A proline in a surface loop is the landmark of this site on Dictyostelium discoideum GTPase activating protein homolog 4 (mgp4). The starting nanobody gathers CDR2 and part of CDR3 around it, while the rest of CDR3 reaches across neighbouring helices. The structures and binding outcomes here are all predictions, with no experimental measurements behind them.

Target: IPIEEIMFKQKSKFPNLDIPYILVLLVNLIKKLDNGMGMKTEGIFRIPGHTSEVNALKKLINEQGEYQFPPDLYSIHPIASLLKLWLREMPQPLIPNYVYDKSLECQSIEEFIVFFKFLPASNQKIITYLAGFLNELVQPDNVVTSKMNLDNVAMVFAPSFLRCDSQDMILANVDREKTLVKLIIEGYLKLS

Starting nanobody: EVQLVESGGGLVQPGGSLRLSCAASGFTFDDWAMGWFRQAPGQEREFVAYITYDSGETDYSDSAKGRFTISRDNAKNTVYLQMNSLKPEDTGVYFCAAAKDHWTTGDYYDHWGQGTQVTVSS

Predicted starting complex, target first:
């Protein structure tokens, strides 16, 4: 469902939250679980959660009314997979298709900011939130254990930020998409 | 030009085995997750298995788990599906697909093969 519809539906329960609650829930669970060591999980965002567990979590969240996961959920990987999946399933990507080509021309965060400030406000807030989280994720003290450096994270998150709608350009744009996501993660402080 | 070419399909009796292969060309195979999907007559295409691009982490549909094994040989740019204990309900066209991440939804895969027919019948 569109971001605007999500924000409308959640307003009665979370009137002061300006991004979808699901994003805050999943990010906070990653940070809190495993005695606060979730971001140090080896292969986080690269190793898939089991499909049955991801589907069960998705169903639980979609039923609304219970925001706590079952006590027998003990792996970060289903939560990490669900975060990427939720972003991928949005009707429009975080970086909308109408600025896709222009966004890939950026060679610096400053060039990205020129376009970023014209995105819908919801997209700006979600991108800023995720970029901050991903920046924290790739800090050296997490990477030494997780083995997920900036390049790795940018590669696995590119499909969650951008969607190439031209079959002929998919292969040509892989590295450009990764580079753009790296710029966003590294420059997140300049987005606010 | 990206090409994914499946082979190894055929007619097999229930309980039999087949090994499907998918030869990839035109892209940097090692950087892509690979999946197998199947489509029975009159049914929607369904997820069978995927394998991630680097360490080969895998997952399977409930119907494939325990019977099928996905693997990849990056030196040969080939992904495989070993199918054991085949059942009539496994009949369908099996497709190889590539994506930049692991997905169980076919719509998220970027490149597709043309498929190979598997028929399980006594």
């Amino acid at each position: 469902i569109p971001i605007e519809e999500i924000m409308f539906k959640q307003k009665s329960k979370f009137p002061n939250l300006d991004i979808p609650y699901i994003l805050v829930l999943l990010v906070n669970l990653i940070k809190k679980l495993d005695n606060g060591m979730g971001m140090k999980t080896e292969g986080i965002f690269r190793i898939p959660g089991h499909t049955s567990e991801v589907n069960a979590l998705k169903k639980l969240i979609n039923e609304q009314g219970e925001y706590q996961f079952p006590p027998d959920l003990y792996s970060i990987h289903p939560i990490a997979s669900l975060l990427k999946l939720w972003l991928r399933e949005m009707p429009q990507p975080l970086i909308p298709n109408y600025v896709y080509d222009k966004s890939l021309e950026c060679q610096s965060i400053e060039e990205f900011i020129v376009f970023f400030k014209f995105l819908p406000a919801s997209n700006q807030k979600i991108i800023t939130y995720l970029a901050g989280f991903l920046n924290e994720l790739v800090q050296p003290d997490n990477v030494v254990t997780s083995k997920m450096n900036l390049d790795n994270v940018a590669m696995v998150f590119a499909p969650s930020f951008l969607r190439c709608d031209s079959q002929d350009m998919i292969l040509a744009n892989v590295d450009r998409e990764k580079t753009l996501v790296k710029l966003i993660i590294e420059g997140y402080l300049k987005l606010s | 030009e990206v090409q994914l070419v499946e082979s190894g399909g055929g007619l097999v009796q229930p309980g039999g085995s087949l090994r499907l292969s998918c030869a990839a060309s035109g892209f940097t195979f090692d950087d892509w997750a690979m999946g197998w999907f199947r489509q029975a007559p009159g049914q929607e295409r369904e997820f069978v298995a995927y394998i991630t691009y680097d360490s080969g982490e895998t997952d399977y549909s409930d119907s494939a788990k325990g019977r099928f094994t996905i693997s990849r040989d990056n030196a040969k740019n080939t992904v495989y599906l070993q199918m054991n204990s085949l059942k009539p309900e496994d009949t369908g066209v099996y497709f190889c697909a590539a994506a930049k991440d692991h997905w169980t939804t076919g719509d998220y895969y970027d490149h597709w093969g043309q498929g190979t027919q598997v028929t399980v019948s006594s």

Numbering runs sequentially along each chain, with no antibody scheme, so that proline is target P48. Each step is compared with the working design, the best variant so far.

## Step 1: Y50N and T52M

Let's talk about Y50N with T52M, which is predicted to hurt binding. Both original CDR2 residues rest against target P48, and the mutant has no reliable pose. Disturbed packing around the proline is a plausible cause, though neither mutation can be singled out.

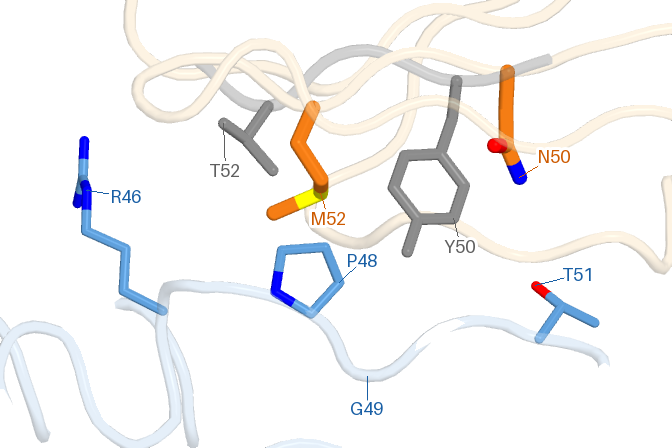
Y50N and T52M near target R46, P48 and T51, with old side chains gray, new ones orange and target residues blue. The close-ups each come from a single predicted structure, whose polar contacts are dashed; only those that persist from model to model count as bonds in the text.

## Step 2: H102Y and W103Y

Relative to the working design, H102Y with W103Y is predicted to bind far better. In CDR3, Y102 keeps the histidine's contact with target P48 and adds hydrogen bonds to S81 and K84. Y103 still lies against target R88 but gives up the tryptophan's contacts with K84 and L85, and binder H111 leaves target I170. Tyrosine's longer polar reach at 102 may explain the gain, but the mutations come as a pair. Both carry forward.

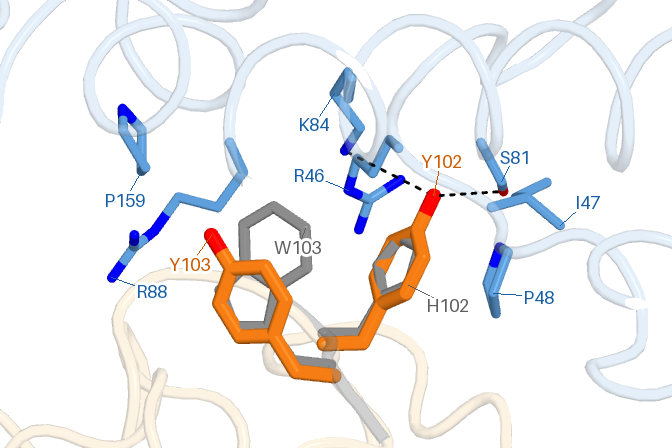
H102Y and W103Y with target P48, S81, K84 and R88.

## Step 3: Y102H and Y103F

The binder with Y102H and Y103F is expected to fall far short of the working design. It cannot be placed with confidence. Restoring histidine probably sacrifices the hydrogen bonds to target S81 and K84, while the cost of removing the hydroxyl at 103 is unclear.

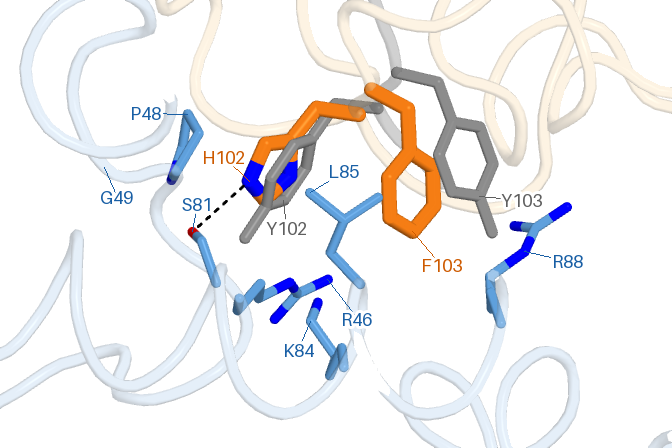
Y102H and Y103F with target P48, S81, K84 and R88.

## Step 4: Y102H and D110S

Once Y102H and D110S go in, binding is expected to drop sharply. In the working design, CDR3's D110 touches target I170 and hydrogen-bonds through its backbone to Q167. Serine could in principle keep a backbone bond, but there is no dependable pose to check. Sharing Y102H with step 3 casts suspicion on the histidine without isolating it.

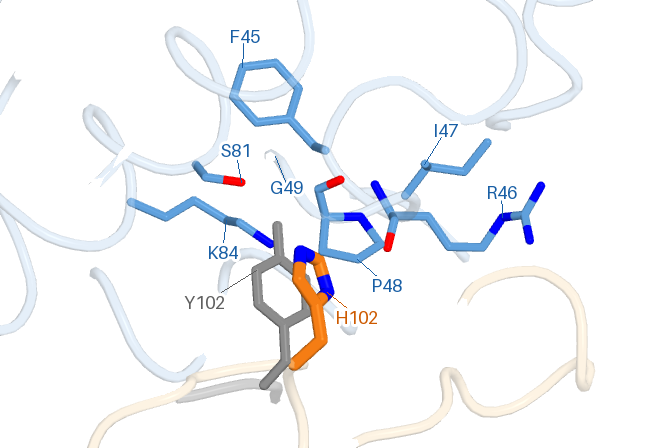
Y102H beside target P48, S81 and K84.

## Step 5: Y108W

Y108W is predicted to be a major setback. The CDR3 tyrosine lies against target R88 and E89, and with tryptophan no convincing complex emerges. The larger ring system may simply not fit against this helix.

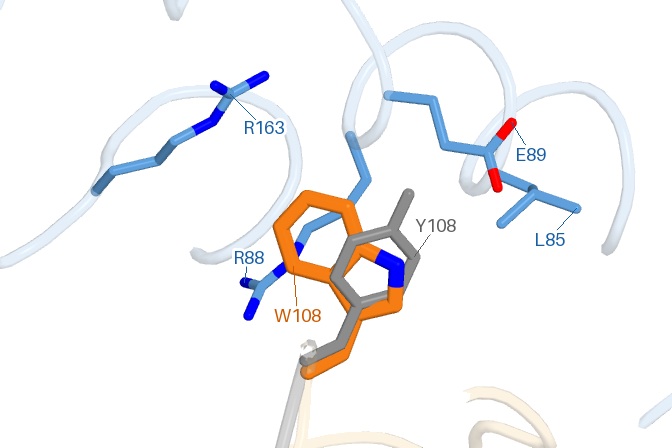
Y108W beside target L85, R88 and E89.

## Step 6: Y108F

For Y108F, predicted affinity is higher than the working design's. Phenylalanine keeps the packing against target R88 and E89, suggesting that a six-membered ring suits their long side chains and needs no hydroxyl. Elsewhere, binder W32 gains contact with target V174, and binder D54 loses its salt bridge to target R46. F108 is kept.

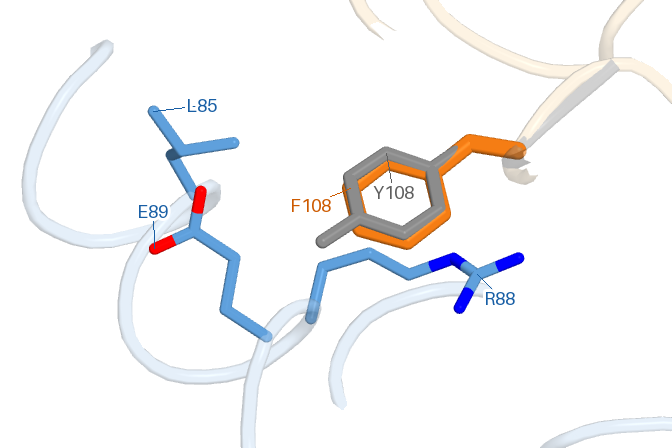
Y108F beside target L85, R88 and E89.

## Step 7: K100Q and F108R

Take K100Q with F108R, a pair predicted to hurt binding badly. CDR3's K100 forms a salt bridge with target E177, which neutral glutamine cannot reproduce. Arginine at 108 replaces the ring beside target R88 with a like charge. Either could be responsible, and the mutant's pose is too uncertain to help.

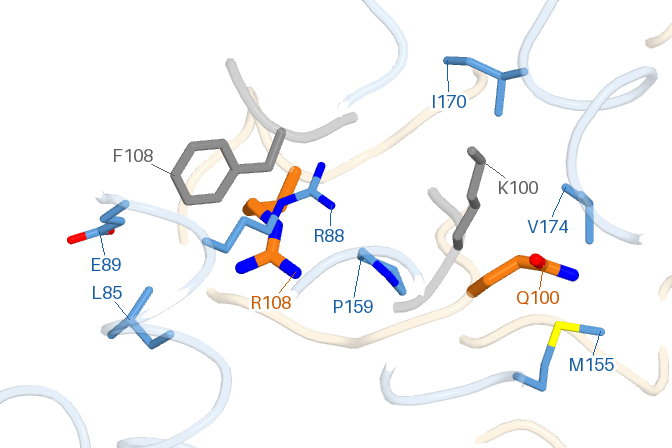
K100Q and F108R with target R88, E89, P159 and V174.

## Step 8: D101S

Compared with the working design, D101S is predicted to bind far worse. This CDR3 aspartate makes a salt bridge to target K84, and serine yields no trustworthy pose. Because the mutation stands alone, it is good evidence that the charge pair matters in the model.

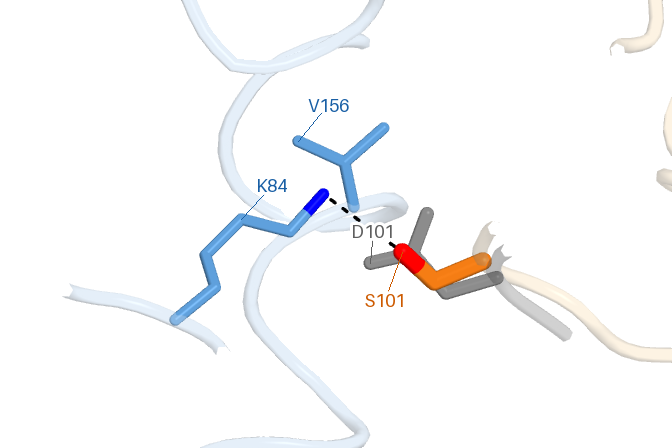
D101S beside target K84 and V156.

## Step 9: K100R and H111Y

The binder with K100R and H111Y is predicted to outbind the working design. Arginine keeps the salt bridge to target E177 and also leans on V174. At the end of CDR3, Y111 trades histidine's hydrogen bond to target Q167 for packing against I170 and L171. Binder D59 picks up target H50, while binder W32 leaves V174. Both mutations cover hydrophobic surface, so either may contribute, and both are kept.

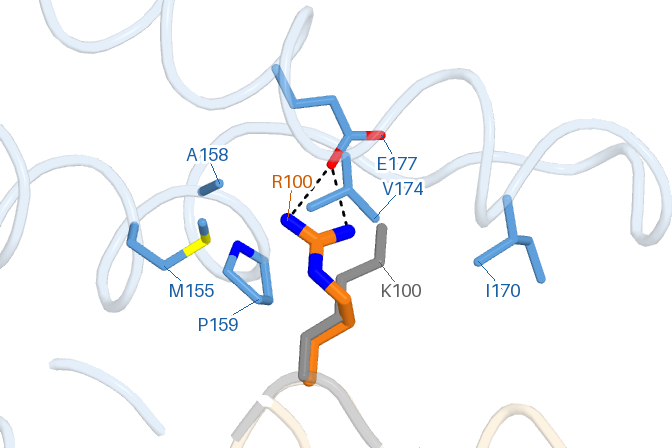
K100R beside target P159, V174 and E177.

## Step 10: Y53S

With Y53S in place, binding is expected to stay about level. In the working design, CDR2's Y53 lies against target R46 and V156. Serine makes no lasting contact, and binder D59 slips off target H50. These losses apparently cost little, for reasons the contacts don't reveal. Y53 stays.

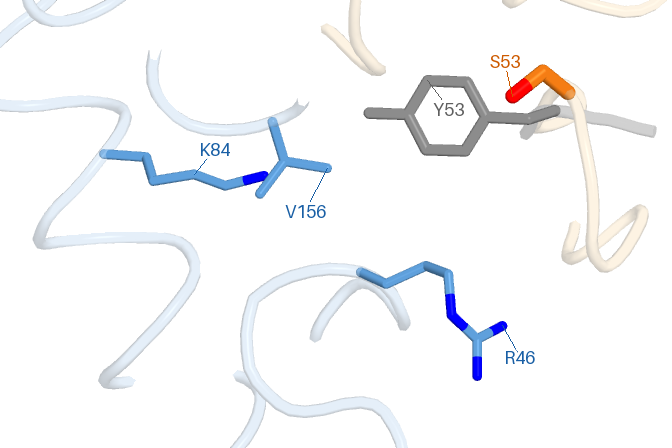
Y53S beside target R46, K84 and V156.

## Step 11: T52L

T52L is likely a large setback in predicted binding. Leucine touches target P48 just as threonine does. Binder W32 and Y111 gain contacts with target I170 and Q167 respectively, while binder D59 loses target H50 and binder Y102 loses its hydrogen bond to target K84. These scattered changes suggest that extra bulk at the proline shifts the whole binder.

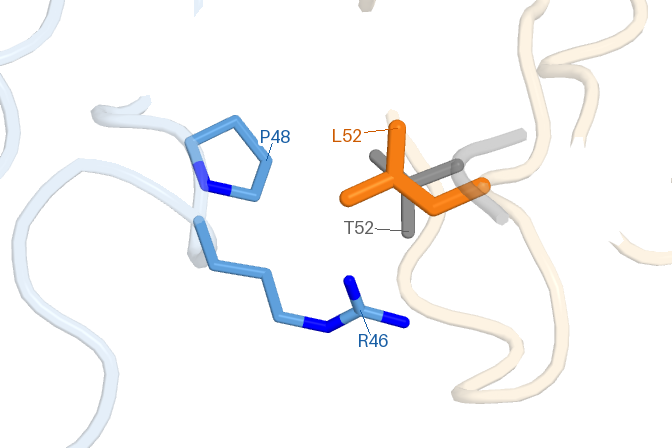
T52L beside target R46 and P48.

## Step 12: D101S and Y111H

For D101S with Y111H, computed affinity is far lower. The pair removes the charge facing target K84 and the tyrosine covering I170 and L171, leaving no well-defined complex. D101S was very costly alone in step 8, so this says little about histidine at 111.

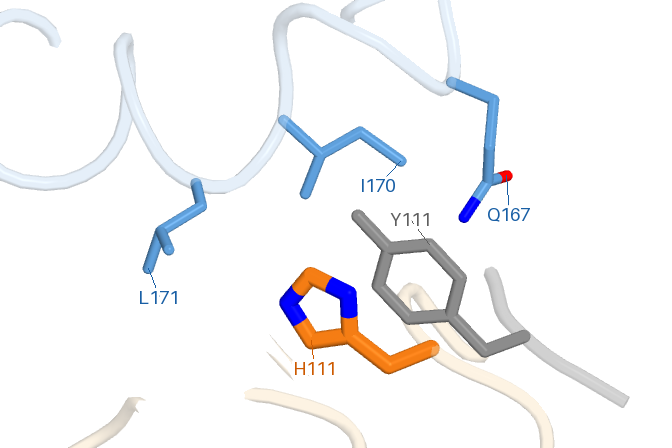
Y111H beside target Q167, I170 and L171.

## Step 13: Y53W

Let's look at Y53W, which is predicted to help binding. Tryptophan meets the same target residues, R46 and V156, and its broader face may cover them well enough to give a benefit that tyrosine lacks over serine. Binder Y102 loses its hydrogen bond to target K84 here too, so that loss alone is unlikely to explain step 11. W53 joins the working design.

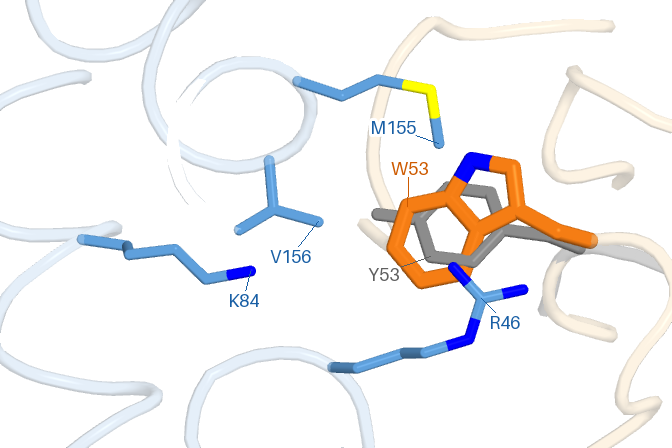
Y53W beside target R46, M155 and V156.

## Step 14: R100N and Y102F

Relative to the working design, R100N with Y102F is predicted to bind worse. Asparagine loses the salt bridge to target E177 and only grazes P159 and V174. Phenylalanine sits against target I47 and P48 but has no hydroxyl to bond with S81. Binder W32 and D59 gain packing on target I170 and T51 respectively, apparently too little to offset the lost polar interactions.

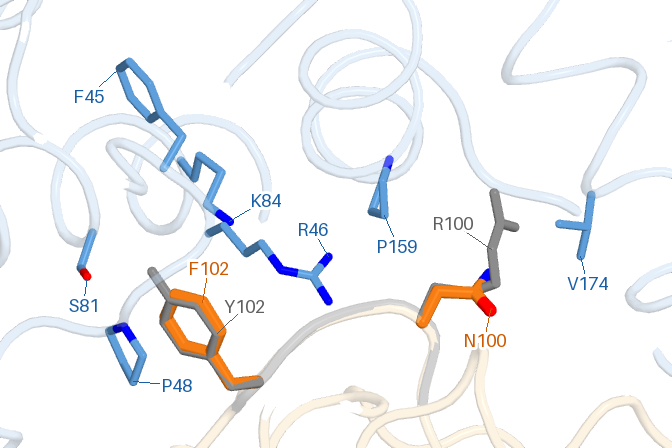
R100N and Y102F with target P48, S81, P159 and V174.

## Step 15: T52L and R100L

The binder with T52L and R100L is expected to underperform by a wide margin. The leucines retain contact with target P48 and V174 respectively, but the bridge to E177 disappears. So do binder D54's bridge to target R46 and the contacts of binder V2 and W53 with target L171 and V156, despite new packing at target T51 and Q167. T52L alone was already very damaging, so R100L's share is unknown.

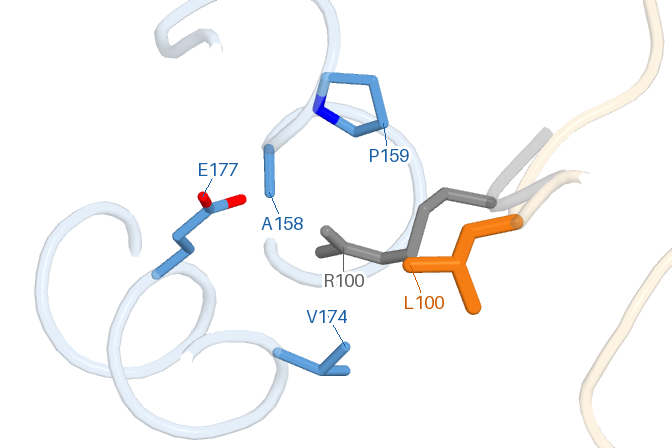
R100L beside target P159, V174 and E177.

## Step 16: W53Y and D101W

Once W53Y and D101W are introduced, binding is expected to fall steeply. W101 contacts target S81, K84 and L85 but cannot pair with the lysine's charge, and Y53 reaches only R46. New contacts appear elsewhere, including a salt bridge from binder D31 to target R46, but binder F27 and W32 leave target L171 and binder Y50 leaves P48. Undoing W53 probably costs something, and step 8 suggests that losing the aspartate does too.

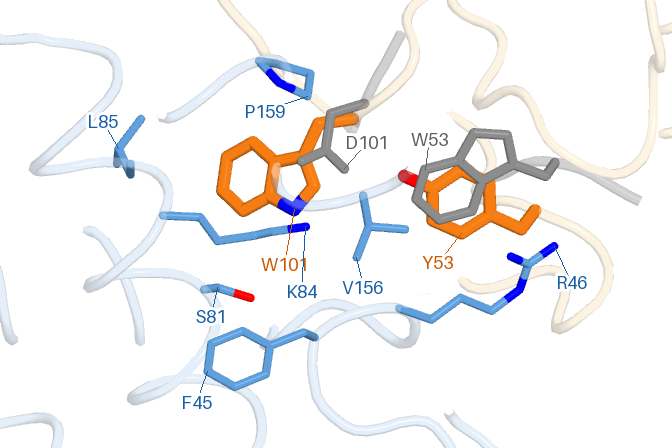
W53Y and D101W with target R46, S81, K84, L85 and V156.

## What the predictions favor

The best design is the step 13 variant, predicted to bind far better than the start. It carries Y53W, K100R, H102Y, W103Y, Y108F and H111Y.

Final nanobody: EVQLVESGGGLVQPGGSLRLSCAASGFTFDDWAMGWFRQAPGQEREFVAYITWDSGETDYSDSAKGRFTISRDNAKNTVYLQMNSLKPEDTGVYFCAAARDYYTTGDFYDYWGQGTQVTVSS

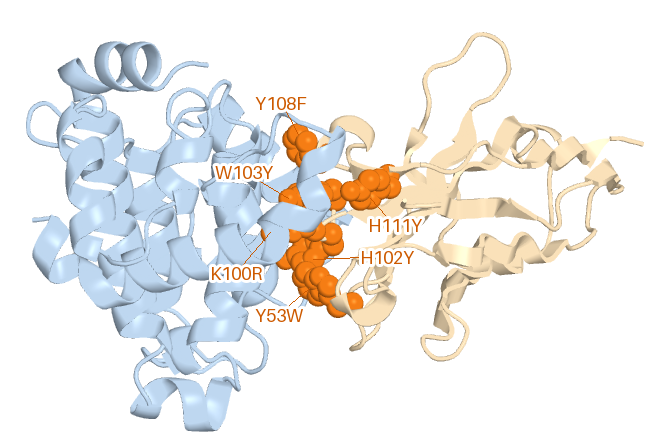
The final complex, with the target pale blue, the binder pale orange and side chains that differ from the start as orange spheres.

The predictions favor a CDR3 that matches the target's charges, with aspartate at 101 facing target K84 and a positive residue at 100 facing E177. Around these sit binder aromatics: Y102 touching target P48 and hydrogen-bonding to S81, Y103 on R88, F108 on R88 and E89, and Y111 on I170 and L171. The choices at 101 and 108 rest on single mutations, whereas those at 100, 102, 103 and 111 come from pairs.

In CDR2, the favored arrangement keeps Y50 and a compact T52 against the target's proline, with tryptophan at 53 covering target R46 and V156. The predictions argue most clearly against leucine at 52, tryptophan at 108 and giving up the acid at 101, and more tentatively against removing the charge at 100 or the tyrosine at 102.